Engineer: The target is a GLOBIN domain-containing protein from Rhabditida.

Target sequence: ETNHFSFQVFDDVITTVEEKPADVSDACSRLTSVGKMHRTKVSGMDGSQFQQMEEPFLHMISEVLQDRYNDKAENLFRKFYQFCLKYILEGFNS

Starting minibinder: MKKKIEKFKKRWREARKKVIKELKSKIRKNRALYFAMIAMLVALDILIEEFEKEKLSEEEKEEELEKLEEYAEEAIEFILDFLEEEKEKQ

Analyst: The structures and binding effects we discuss are all computed predictions, not measurements.

Engineer: Do I38L, E70Y and E74K together make the binder bind more strongly than the starting design?

Analyst: No, predicted binding weakens, so the start remains our baseline. There, binder Ile38 rests against target Ile14, Glu74 forms a salt bridge with target Lys72, and Glu70 has no stable partner. The variant cannot be placed reliably on the target. Putting lysine opposite Lys72 may cause repulsion, but the three effects cannot be separated.

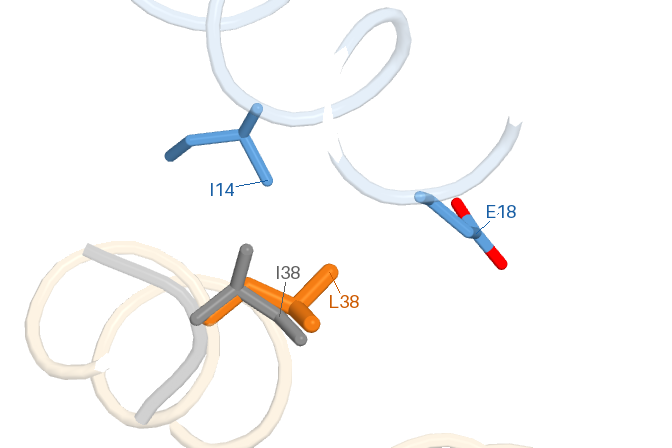
I38L near target Ile14 and Glu18, with the old side chain gray, the new one orange and target residues blue. Here and below, any dashes link polar atoms that lie close in one sampled model; the discussion ignores those that don't recur across predictions.

Engineer: Would the E49H variant bind better or worse than the baseline?

Analyst: Better, by prediction, and it becomes the baseline. On the binder's second helix, Glu49 only grazes target Val24, whereas histidine settles against it. A largely uncharged ring probably suits that nonpolar surface better than a carboxylate does. Next door, binder Glu50 gains a salt bridge to target Lys86.

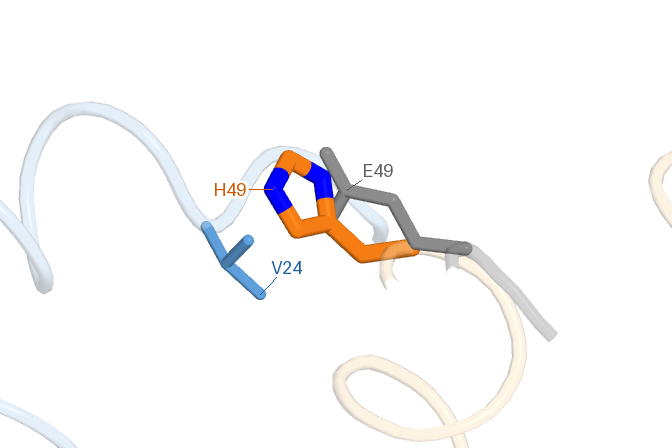
E49H beside target Val24.

Engineer: Could M40F, E74Q and F82D boost affinity for the target?

Analyst: No, they likely reduce it sharply, and the baseline stays. Binder Met40 normally nestles among target Ala73, Leu76 and Phe77, while Glu74 pairs with target Lys72 and Phe82 leans on target Arg68. No dependable complex emerges for the variant. A rigid ring may not fit where flexible methionine does, though the lost charge at 74 or the lost ring at 82 could also matter.

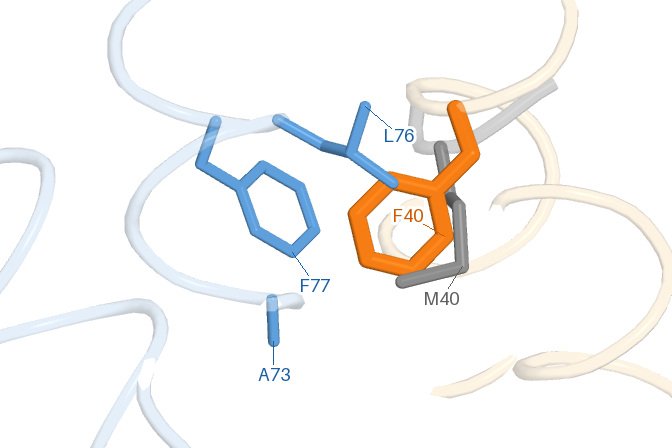
M40F with target Ala73, Leu76 and Phe77.

Engineer: Could R13Y give the binder a tighter hold?

Analyst: Yes, a much tighter predicted hold, so we carry it forward. Arg13, on the binder's first helix, has no lasting target contact, but tyrosine lies against Pro21 in a target loop. Aromatic faces pair well with proline rings, which plausibly explains the gain. Binder Asp45 also reaches Pro21, and Ile38 picks up target Glu18.

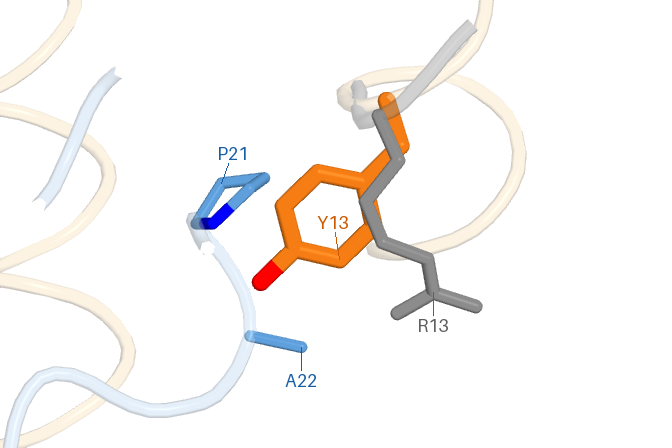
R13Y near target Pro21 and Ala22.

Engineer: Does R16Y bring about stronger binding than the baseline?

Analyst: No, computed binding weakens greatly, and we keep arginine. Binder Arg16 both touches target Pro21 and hydrogen bonds to the backbone of target Val17. Tyrosine retains the proline contact but loses the bond, suggesting that this position needs arginine's reach and hydrogen bond donors.

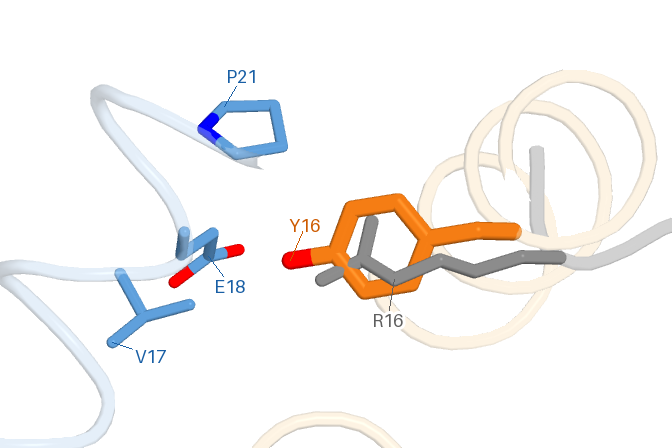
R16Y with target Val17, Glu18 and Pro21.

Engineer: Would a variant with E74R, F78Y and E85R bind better or worse?

Analyst: Far worse in the predictions, so it is dropped. All three lie on the binder's third helix. Arg74 loses the contact with target Lys72, and Arg85 replaces a salt bridge to target Arg68 with a pairing of like charges. Tyr78 adds a hydrogen bond to the Arg68 backbone. I suspect the charge reversals outweigh it, but none is isolated.

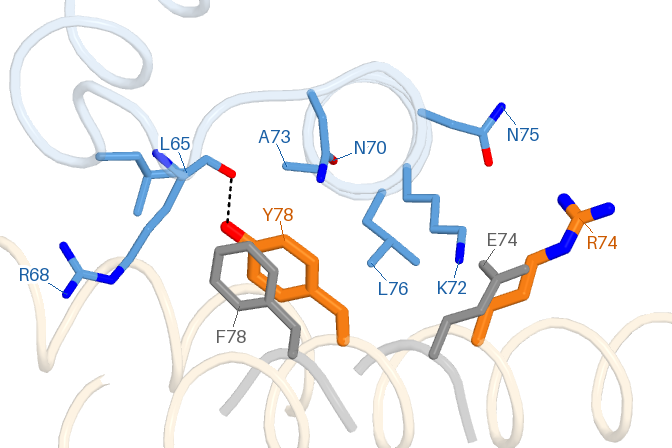
F78Y and E74R among target residues including Arg68, Lys72, Asn75 and Leu76.

Engineer: Could K53R raise the affinity?

Analyst: No, it likely stays level, and the baseline is unchanged. Binder Lys53 hydrogen bonds to target Tyr87, while arginine finds no consistent partner. Binder Ala43 and Leu44 gain contact with target Leu76, so either that compensates or the bond contributes little.

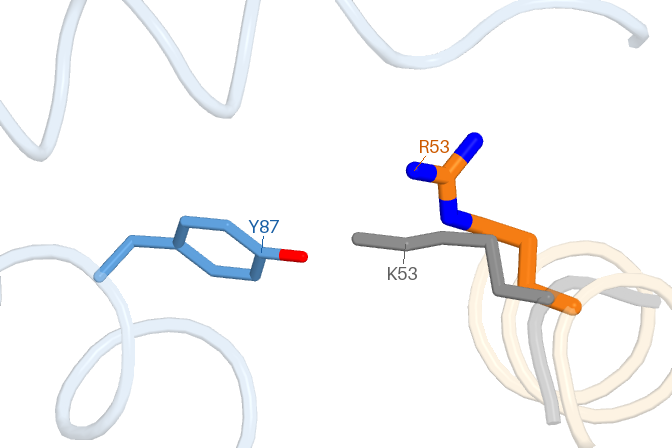
K53R near target Tyr87.

Engineer: Could A36I tighten the hold?

Analyst: No, the modelled hold is similar, and alanine stays. Binder Ala36 touches target Leu65, and isoleucine extends to Ile61, Val64 and Phe77 as well. Meanwhile binder Ala39 loses Phe77. This hydrophobic patch seems to accept more bulk without rewarding it.

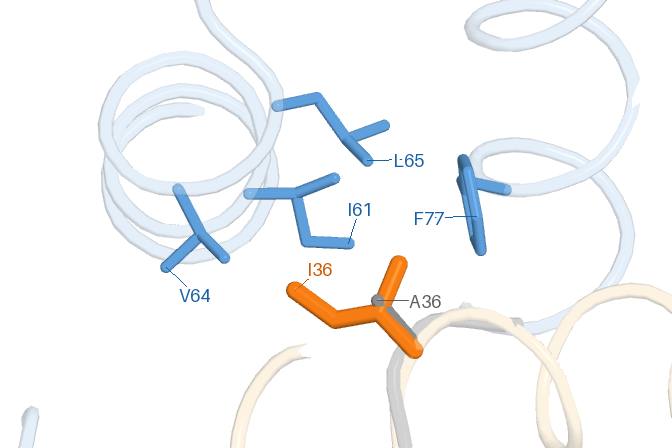
A36I with target Ile61, Val64, Leu65 and Phe77.

Engineer: Do Y13R, L33K and H49E strengthen binding?

Analyst: No, predicted binding falls steeply, so the baseline stands. Binder Arg13 meets target Ala22 instead of Pro21, and Glu49 only skims target Val24. Lys33 keeps the leucine's contact with target Val64 but brings a charge to it. Two of these undo earlier gains, which may be explanation enough, leaving the effect of L33K unknown.

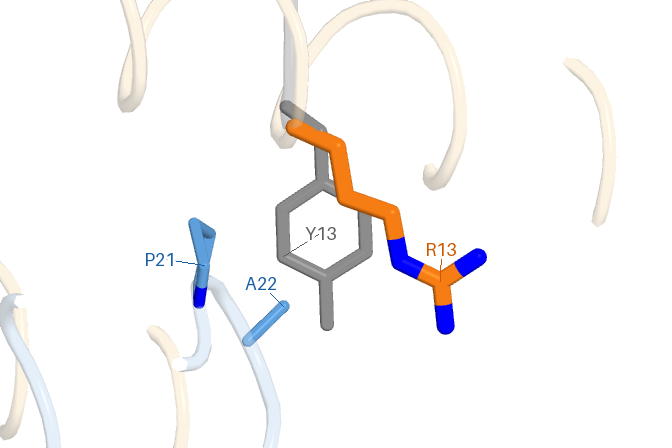
Y13R near target Pro21 and Ala22.

Engineer: Would L47A with F78Y bind better or worse?

Analyst: Better, as computed, and both enter the baseline. Binder Leu47 lies against target Lys79, whereas alanine contacts Phe83. Binder Tyr78 gives up the phenylalanine's contact with target Leu65, keeps Ala73, gains Lys72 and Leu76, and hydrogen bonds to the Arg68 backbone. The hydroxyl may anchor that target loop, this time with binder Glu74 and Glu85 intact, but the credit belongs to the pair.

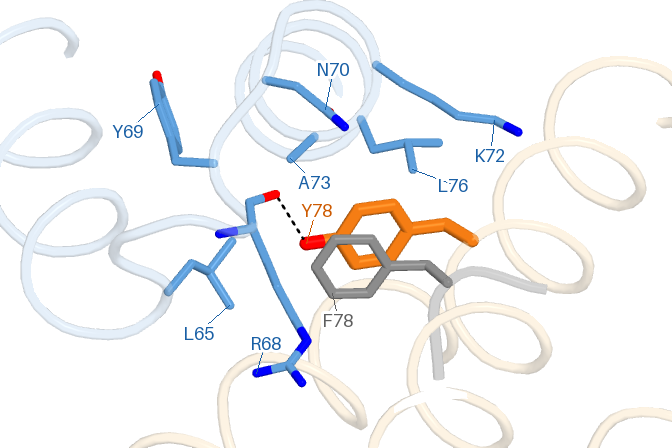
F78Y among target residues including Leu65, Arg68, Lys72, Ala73 and Leu76.

Engineer: Could R16Y, I20Y and F82Y boost affinity?

Analyst: No, they likely cut it heavily, and none is kept. Binder Arg16 now bonds to the backbones of target Val17 and Glu18, and tyrosine preserves only the Glu18 bond. Tyr20 meets target Glu18 more fully than isoleucine does, and Tyr82 stays against target Arg68. R16Y is the main suspect, given its earlier result alone.

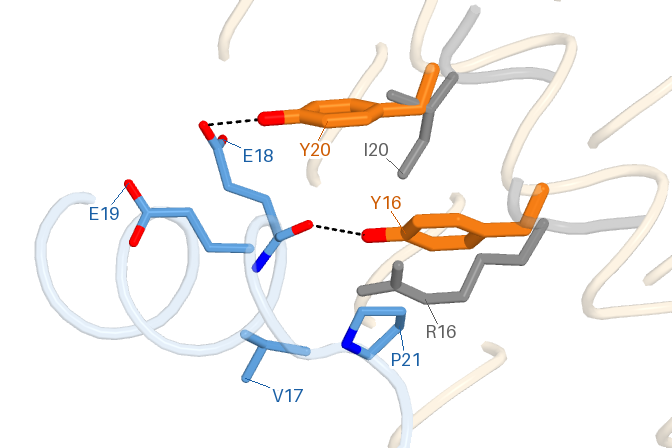
R16Y and I20Y with target Val17, Glu18, Glu19 and Pro21.

Engineer: Could R16D give a tighter hold?

Analyst: No, a much looser one is predicted, so the binder keeps Arg16. Aspartate loses the bonds to the target's Val17 and Glu18 backbone and hardly reaches Pro21. Binder Lys24 also loses its salt bridge to target Glu19. A short, acidic side chain cannot donate to backbone carbonyls and is probably unwelcome beside those glutamates.

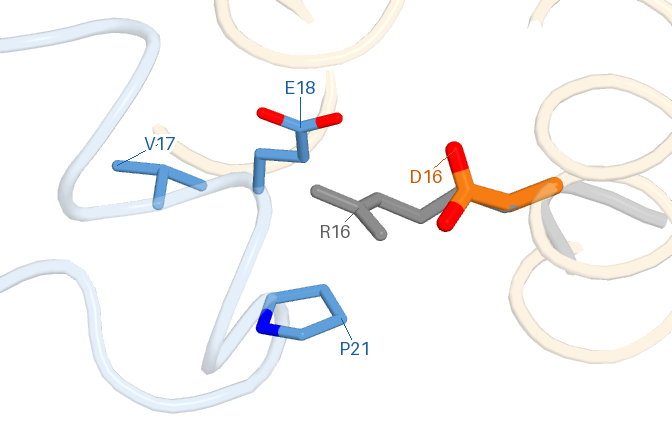
R16D with target Val17, Glu18 and Pro21.

Engineer: Does K89V bring about stronger binding?

Analyst: No, predicted binding matches the baseline, which we retain. Lys89, at the end of the binder's third helix, sits near the equally positive target Arg68. Valine removes that charge and makes no regular contact. Any repulsion is presumably weak, perhaps because the lysine can swing into solvent.

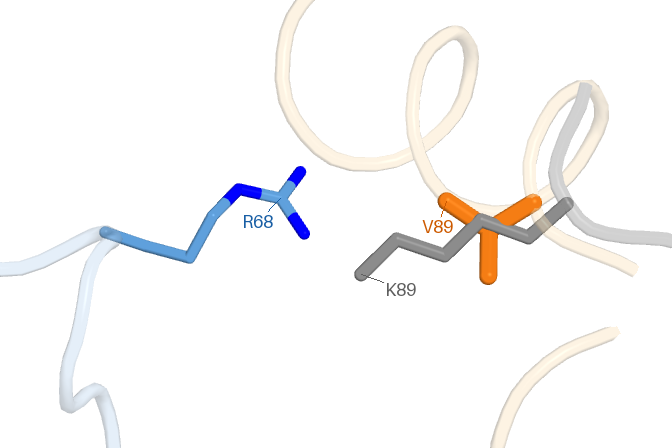
K89V near target Arg68.

Engineer: Would the Y71V variant bind better or worse?

Analyst: Worse, according to the predictions, so tyrosine stays. Binder Tyr71 spans target Leu76 and Lys79, while valine just brushes Leu76. Binder Glu74 also loses target Lys72. The large ring appears to bridge a gap that a short, branched side chain leaves open.

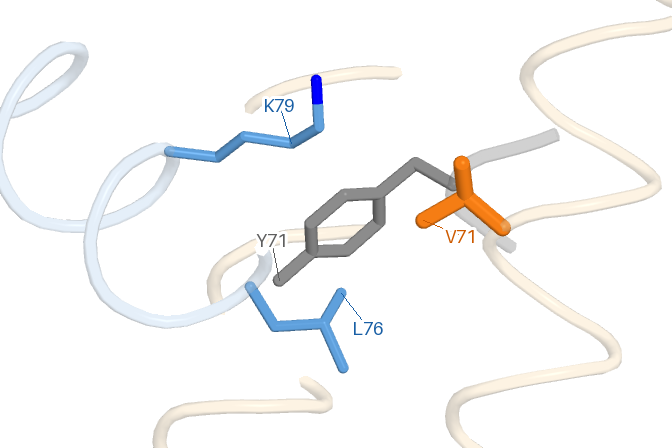
Y71V with target Leu76 and Lys79.

Engineer: Could Y13K and Y78F increase the affinity?

Analyst: No, they likely lower it considerably, and both tyrosines remain. Binder Lys13 leaves target Pro21 and scarcely meets Ala22. Phe78 keeps target Ala73 and Leu76 but loses Lys72 and the bond to the Arg68 backbone. The loss fits the earlier case for a ring at 13, so it cannot tell us what the hydroxyl at 78 is worth.

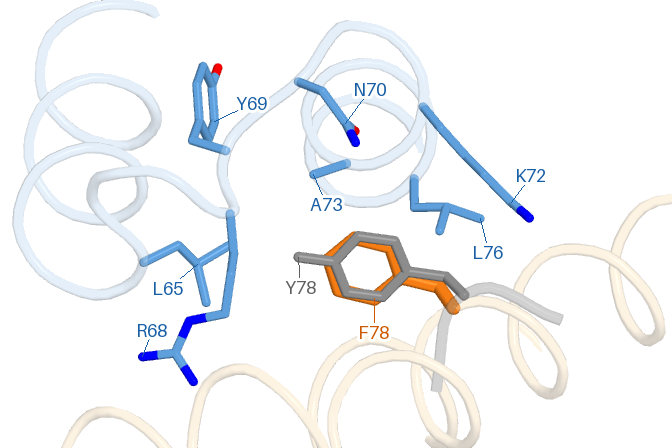
Y78F among target residues including Arg68, Lys72, Ala73 and Leu76.

Engineer: Could I38V, E54R and E85Y tighten the hold?

Analyst: No, the expected hold is about the same, and the baseline stays. Binder Val38 preserves the contacts with target Ile14 and Glu18. In a binder loop, Arg54 loses the glutamate's faint contact with target Lys86. Tyr85 trades the salt bridge to target Arg68 for packing against it and a hydrogen bond to target Asp67. These may be even exchanges or effects that cancel.

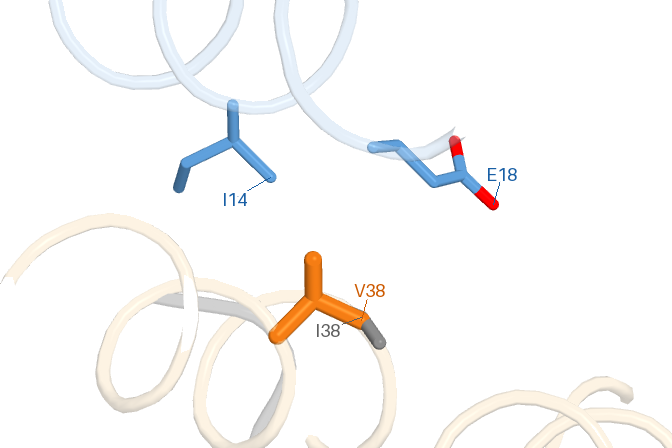
I38V with target Ile14 and Glu18.

Engineer: Do A43G, E50A and K53R produce stronger binding?

Analyst: Yes, stronger binding is predicted, and all three join the baseline. Binder Gly43 has less contact with target Phe80 and Phe83 than alanine does. Ala50 forfeits the salt bridge to target Lys86 but stays against it and Tyr87, bonding to the tyrosine through its own backbone. Where Lys53 is by now only marginally near Tyr87, Arg53 lies along it, hydrogen bonds to it and forms a salt bridge with target Glu90. Binder His49 gains a bond to Tyr87 too. Since K53R alone made no difference earlier, the smaller side chains may let this helix settle closer, though that is an inference.

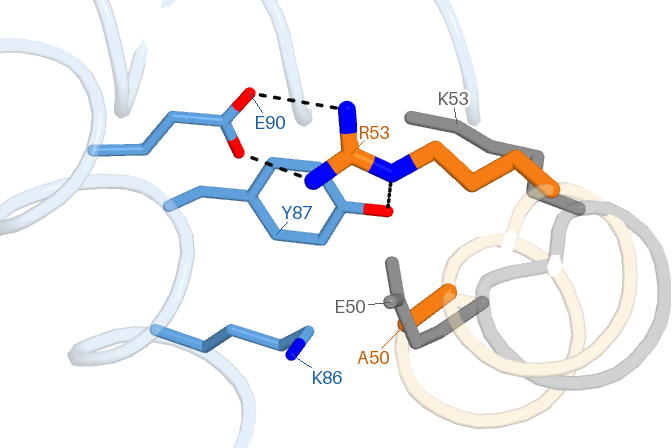
E50A and K53R with target Lys86, Tyr87 and Glu90.

Engineer: Would the E86N variant bind better or worse?

Analyst: Neither, as its predicted binding is about the same, and glutamate stays. Binder Glu86 forms a salt bridge with target Arg68, which asparagine only just reaches. Binder Glu85 also pairs with that arginine, so the bridge from 86 may be redundant.

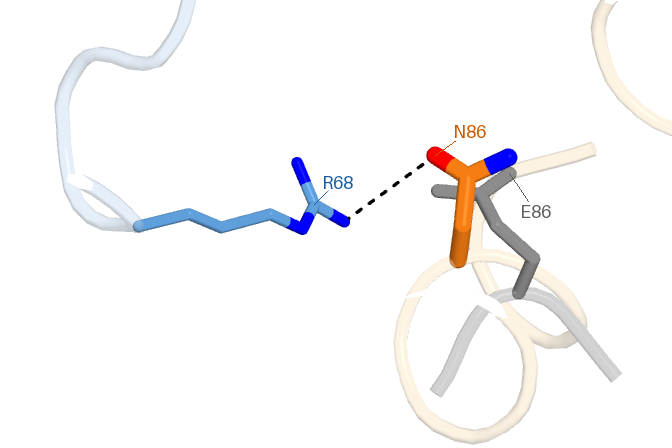
E86N near target Arg68.

Engineer: Which design is best overall?

Analyst: The one carrying R13Y, A43G, L47A, E49H, E50A, K53R and F78Y. It is predicted to bind far better than the start, with a confidently modelled interface.

Final sequence: MKKKIEKFKKRWYEARKKVIKELKSKIRKNRALYFAMIAMLVGLDIAIHAFEREKLSEEEKEEELEKLEEYAEEAIEYILDFLEEEKEKQ

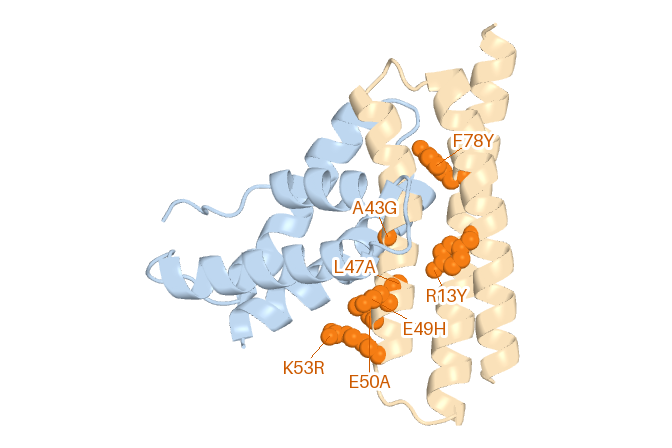
The whole final complex, with the target pale blue, the binder pale orange and the side chains that differ from the start as orange spheres.

Engineer: What does this target want from a binder?

Analyst: The predictions favor tyrosine at binder position 13, against target Pro21, and arginine at 16, bonding to the backbone of target Val17 and Glu18. Those positions show the largest effects from single substitutions.

On the second helix, nonpolar side chains at 38, 39, 40, 42 and 46 cover target Ile14, Val17, Leu76, Phe77, Phe80 and Phe83. Histidine is preferred at 49, beside target Val24. Small residues at 43, 47 and 50, and arginine at 53 facing target Tyr87 and Glu90, are favored only as parts of combinations.

On the third helix, the predictions favor a large ring at 71 over target Leu76 and Lys79, and tyrosine at 78, supported only alongside L47A. Binder glutamates complement target Lys72 and Arg68, although those at 85 and 86 each seem replaceable.

They argue against tyrosine or aspartate at 16, a charged residue in place of the ring at 13, valine at 71 and, less certainly, positive charge at 74 or 85. Extra bulk at 36 and removing the charge at 89 bring no predicted benefit.